Biochemist: The target is DnaJ homolog subfamily B member 9, or a portion of it: MANKRDYYEILGIKRNASEKEIKKAFRNLAIKYHPDKNKDPGAEDKFREIATAYDVLSDKEKRKQYDQFGETDNMANKFTNANFQDIFSNFEDIFQMW

The starting minibinder is: SPPTPAEKAAQMLIRQGEKHTKLAKSLLENDPKFMEKITPKEEKKLKELIKEVEKLREELKKKVDLKVMLKLMVATVQIINILEEVQKRIQ

A model of the two together, with the target as the first chain:
Amino acid sequence: MANKRDYYEILGIKRNASEKEIKKAFRNLAIKYHPDKNKDPGAEDKFREIATAYDVLSDKEKRKQYDQFGETDNMANKFTNANFQDIFSNFEDIFQMW
Amino acid sequence: SPPTPAEKAAQMLIRQGEKHTKLAKSLLENDPKFMEKITPKEEKKLKELIKEVEKLREELKKKVDLKVMLKLMVATVQIINILEEVQKRIQ
Repeated sequence: MANKRDYYEILGIKRNASEKEIKKAFRNLAIKYHPDKNKDPGAEDKFREIATAYDVLSDKEKRKQYDQFGETDNMANKFTNANFQDIFSNFEDIFQMW
Repeated sequence: SPPTPAEKAAQMLIRQGEKHTKLAKSLLENDPKFMEKITPKEEKKLKELIKEVEKLREELKKKVDLKVMLKLMVATVQIINILEEVQKRIQ
């Protein structure tokens, strides 16, 4: 059995988290773990991990699928070999204010 | 040729940085309720972030660079966080 953390645990939020809470959690983790500020080996991998969780939980349809069926290979692999710079193209919504 | 995904992401980050620095400057200059509720520490940090975002935007316009993109994203998000916290105090 793989030792996977679930996406809610990765973002440090509850399973009933609102869209606002998910967005805020990602913002704070992105600040903490972006490679320029966090020099630890594996900071880039941690940033990919939080990006994967955010990609699924921030989209209502992907979140429903994840909540019902768990992580799929498509979810898990989206950012593992992707150009790290391309991650940002999916996350413009983090800049929306309430 | 069409922009690469990295170039598209850089363009988006430049646009978001501009949007939020313009909003932050307008609130600092033109909104008495915002100025009543922002703390001196937050005001100092907000002004520093505005200058940082403007500098990083100009750097990114010259060359797509992952470190510059990450710094710009973080600085812009930090602006947003301050604006949201102050707005909560107004309401």

Structural biologist: The structures and binding changes here all come from a computer model, and none is measured.

Biochemist: The first trial is E84Y, in the binder's fourth helix. What happens?

Structural biologist: It is predicted to diminish binding. The glutamate forms a salt bridge with the target's R27, whereas tyrosine rests against the target's M97. That nonpolar contact seems a poor exchange for the charge pair, so E84 stays.

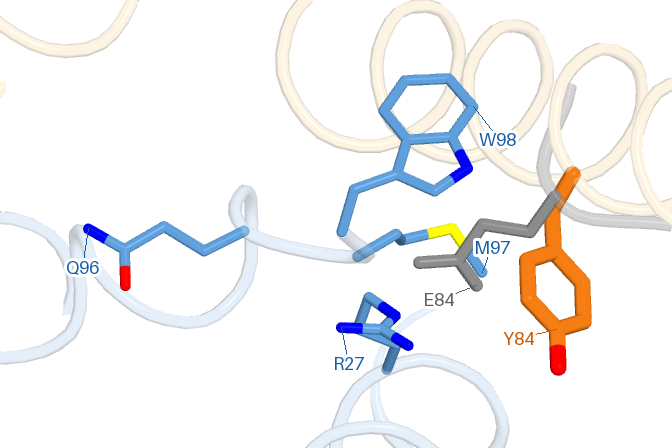
E84Y near the target's R27, M97 and W98, with the old side chain gray, the new one orange and target residues blue. Dashes in these pictures mark polar contacts in a single prediction; the text counts only contacts that most of the models share.

Biochemist: What about A9G, in the first helix?

Structural biologist: The model predicts a boost in binding, making this the new parent. Alanine grazes the target's Q85, F88 and S89, and glycine only the latter two. No new contact explains the gain, but removing the methyl group may let the helix settle closer.

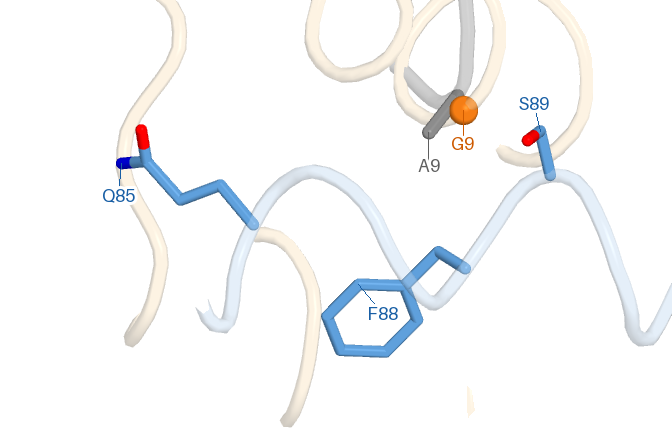
A9G with the target's Q85, F88 and S89.

Biochemist: And L13V, a turn further along?

Structural biologist: Predicted binding diminishes, so leucine stays. Both side chains meet the target's F88 and F95, but the binder loses A6's backbone hydrogen bond to target D86 and L70's contact with target F84. Shorter, beta-branched valine may fit the aromatic rings differently and shift the binder.

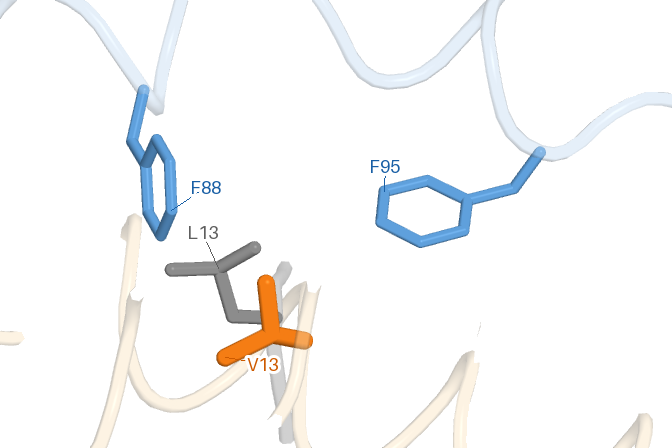
L13V with the target's F88 and F95.

Biochemist: How does P5V fare, at the start of that helix?

Structural biologist: Binding is predicted to be about the same, and the parent stands. Proline and valine both lie against the target's D86, and neither offers it a polar side chain.

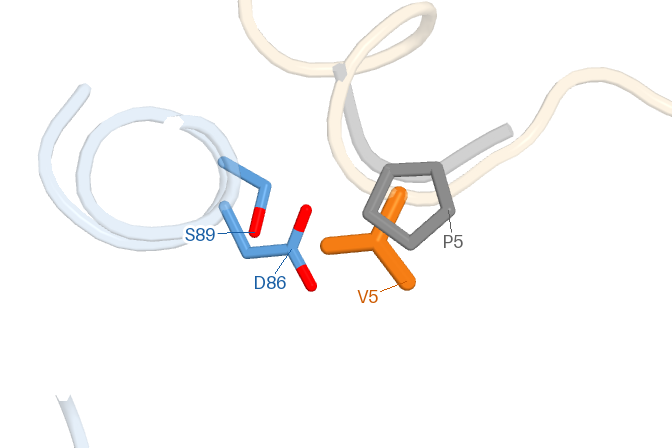
P5V with the target's D86 and S89.

Biochemist: Back in the fourth helix, what does E85L do?

Structural biologist: It is expected to diminish binding and is dropped. The binder's E85 makes a salt bridge with the target's K24, while leucine finds no lasting partner. This lysine, like the nearby R27, appears to favor an acidic neighbor.

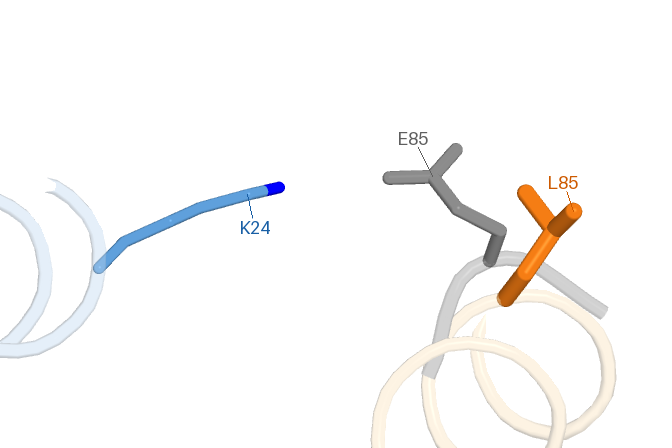
E85L with the target's K24.

Biochemist: What comes of G9H, in the first helix?

Structural biologist: Modelled binding diminishes, so glycine remains. Histidine presses against the target's F88 and S89, which glycine only brushes. Although contacts appear elsewhere, the binder's P5 and A6 lose their links to target D86, and L66 leaves target Q85. The ring may wedge this end of the interface open.

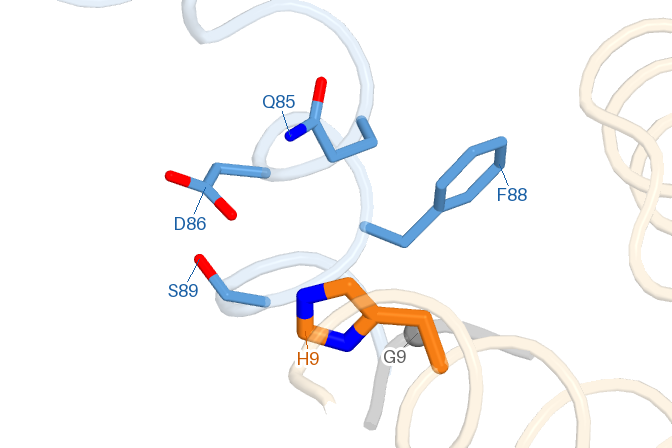
G9H with the target's Q85, D86, F88 and S89.

Biochemist: And M69I+Q78S, both in the fourth helix?

Structural biologist: Together they are predicted to diminish binding, and neither is kept. M69 lies against the target's Q85 and F88, but isoleucine only skims Q85. Serine likewise keeps little of Q78's contact with target I31. The binder's L66 and L70 also leave F88, though M12 gains it. Lost reach is a plausible cause, but the edits cannot be judged separately.

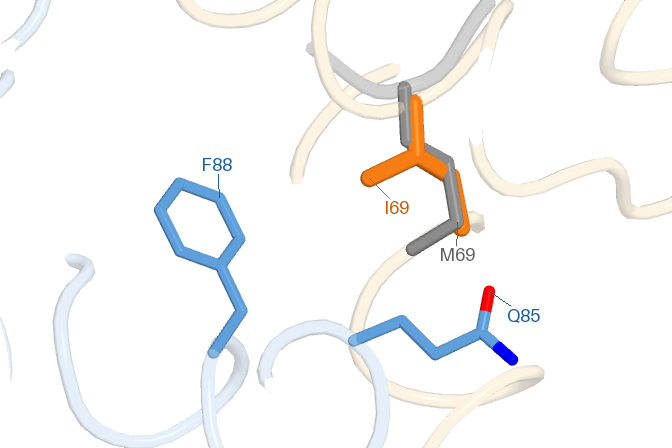
M69I with the target's Q85 and F88.

Biochemist: What about L83I, further down that helix?

Structural biologist: Predicted binding is essentially unchanged, so the parent keeps leucine. Either isomer supplies a nonpolar surface for the target's M97. The binder's E84 loses its own contact with M97, at no apparent cost.

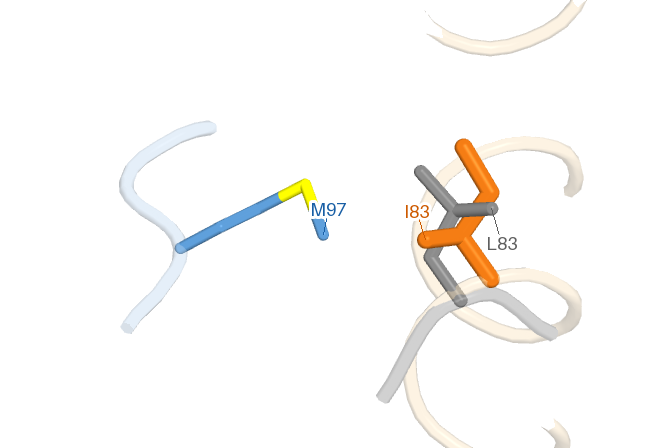
L83I with the target's M97.

Biochemist: How does G9T compare with the parent?

Structural biologist: It diminishes binding in the prediction and is set aside. Threonine adds a hydrogen bond to the backbone of target Q85, and the binder's N81 gains one to target N28. However, the binder's A6 loses its hold on target Q85 and D86, and L13 leaves target F88. Alanine, histidine and threonine all trail glycine, suggesting there is little room here.

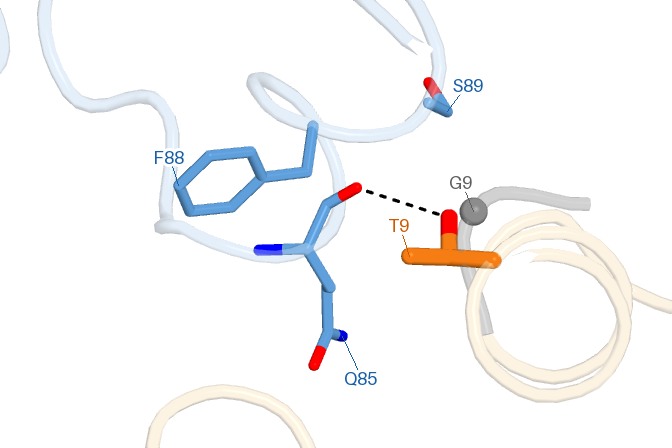
G9T with the target's Q85, F88 and S89.

Biochemist: What does K62A do, in the third helix?

Structural biologist: The model sees no real change in binding, and lysine stays. Neither residue makes lasting contact with the target, so the charge here probably contributes little to the interface.

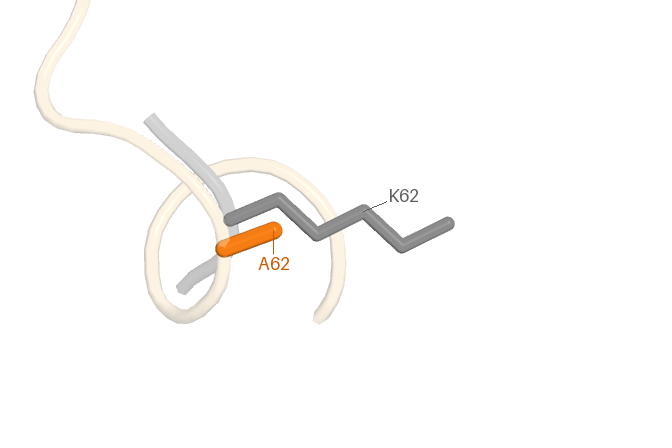
K62A, with no target residue close enough to be drawn.

Biochemist: And V74I, in the fourth helix?

Structural biologist: This edit is predicted to boost binding and joins G9 in the parent. Valine touches the target's I31 and H34; isoleucine keeps both and reaches A30 too. The binder's K67 and K71 also gain contact with target P35. The extra carbon probably fills this largely nonpolar patch better.

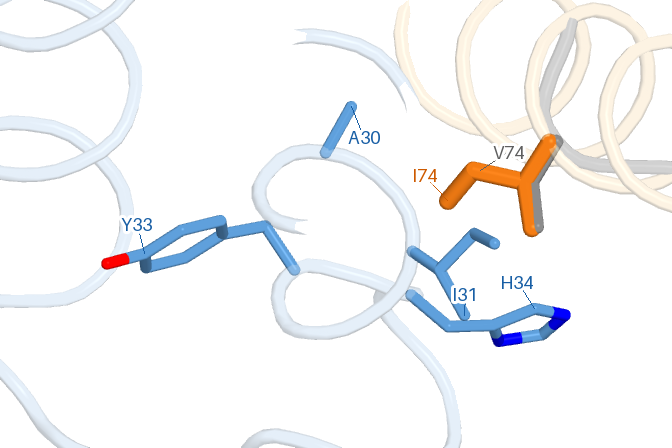
V74I with the target's A30, I31, Y33 and H34.

Biochemist: What happens with E84V, near that helix's end?

Structural biologist: Binding is predicted to diminish, so glutamate is retained. Valine keeps the contact with target M97 and adds target W98, while the binder's L23 also reaches M97, but the salt bridge to target R27 is gone. Large and small uncharged replacements both lose ground, which points to the charge as what matters.

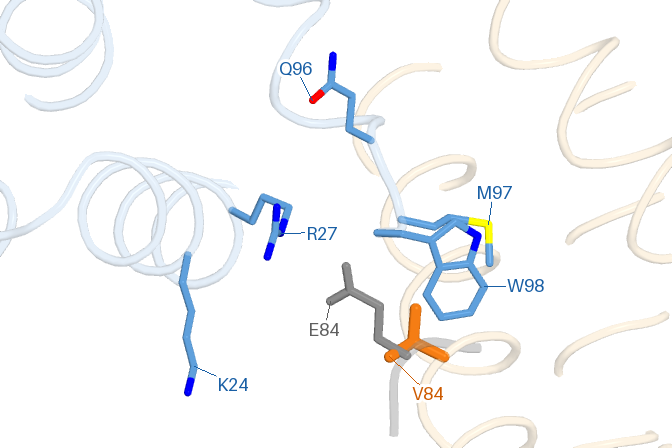
E84V with the target's K24, R27, M97 and W98.

Biochemist: What about P5E+L66W, at the starts of the first and fourth helices?

Structural biologist: The pair boosts predicted binding, and both edits enter the parent. Glutamate keeps proline's contact with target D86 and adds a hydrogen bond to target S89. Tryptophan retains leucine's contacts with target F84 and Q85, gives up F88, and extends its broad ring to P35 and E44. The new polar link or the wider coverage could be responsible, since neither edit is tried alone.

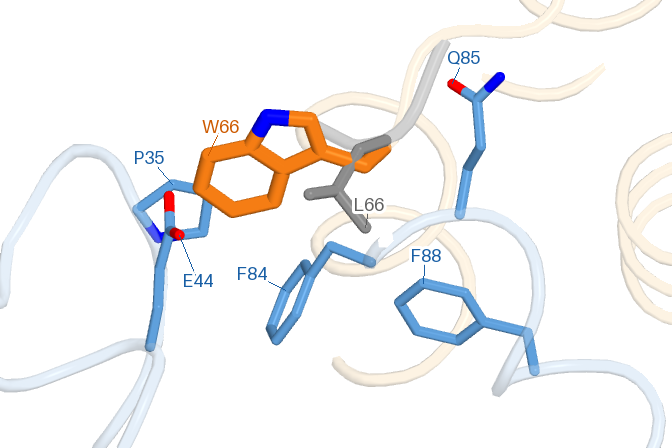
L66W with the target's P35, E44, F84, Q85 and F88.

Biochemist: And V64T, in the loop before the fourth helix?

Structural biologist: Expected binding holds level, and the edit is not adopted. Threonine, similar in shape but polar, sits more fully against the target's Q85 than valine does, yet gains no hydrogen bond to it.

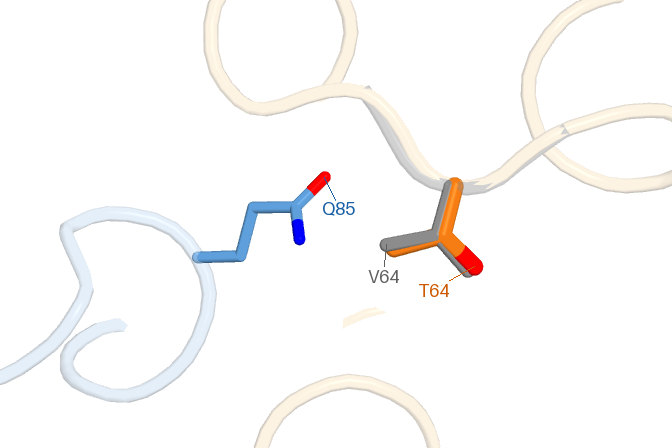
V64T with the target's Q85.

Biochemist: How does K8M fare, in the first helix?

Structural biologist: It makes no appreciable difference to predicted binding, so lysine remains. Both long side chains only brush the target's S89, probably too lightly for the charge to matter.

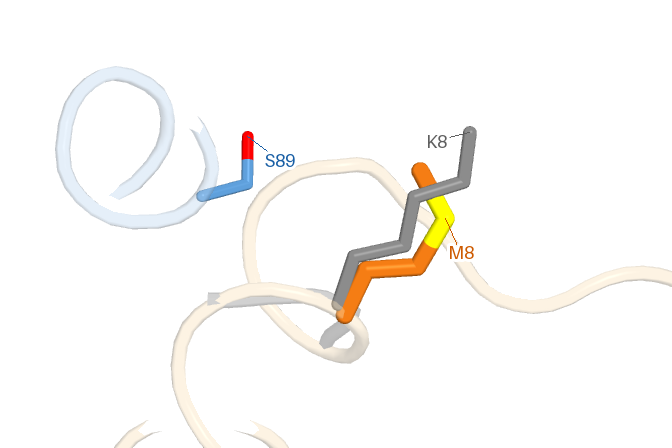
K8M with the target's S89.

Biochemist: What comes of H20M+K71M, in the first and fourth helices?

Structural biologist: They are predicted to diminish binding sharply, and the parent stands. There, H20 hydrogen-bonds to the backbone of target F95 and touches F95 and M97, while K71 lies along target H34 and P35 and forms a salt bridge with D36. Methionine is unsuited to either polar role. The model cannot place this variant reliably, so its contacts are unknown, and neither edit can be singled out.

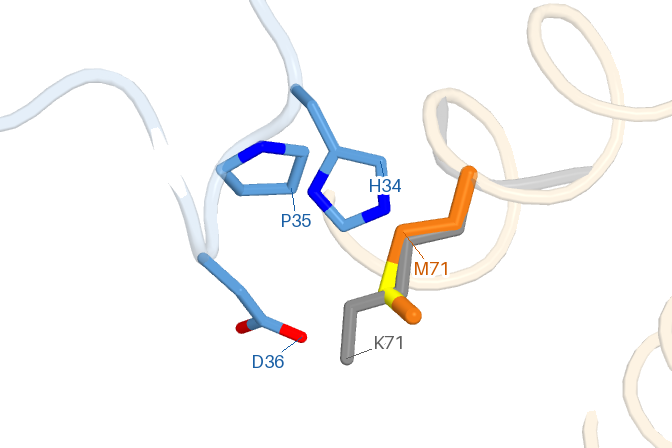
K71M with the target's H34, P35 and D36, the variant being laid onto the parent's pose.

Biochemist: Which design is best overall?

Structural biologist: The one carrying P5E+A9G+L66W+V74I, which is predicted to bind far better than the starting design and has a confidently modelled interface. Its sequence is: SPPTEAEKGAQMLIRQGEKHTKLAKSLLENDPKFMEKITPKEEKKLKELIKEVEKLREELKKKVDWKVMLKLMIATVQIINILEEVQKRIQ

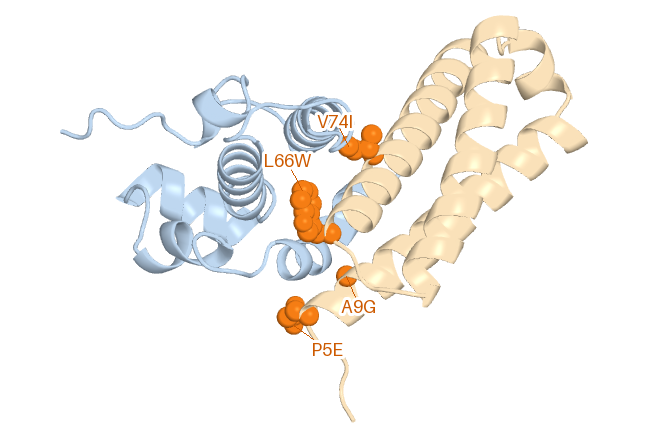
The whole final complex, with the target pale blue, the binder pale orange and side chains that differ from the start as orange spheres.

Biochemist: So what does this target want from a binder?

Structural biologist: The predictions favor a nonpolar core carried by the first and fourth helices. The binder's L13, M69, L70 and M73 gather around the target's F88, while M12, L13, M73, T76 and I80 cover its F95, though most of these are never varied. Isoleucine at binder position 74 suits the target's A30, I31 and H34. Glycine is preferred at position 9, and tryptophan at 66 is favored together with glutamate at 5.

Around that core, the predictions favor polar partners: glutamates at binder positions 84 and 85 near the target's R27 and K24, although E85's own bridge is absent from the final model. The binder's R15 and Q16 engage target E92, and H20 and K71, tested only together, meet the target's F95 backbone and D36.

The edits tried at 8, 62, 64 and 83 are tolerated. The predictions argue against adding bulk at 9, shortening 13, replacing 69 and 78 together with shorter-reaching side chains, and trading salt bridges for nonpolar side chains.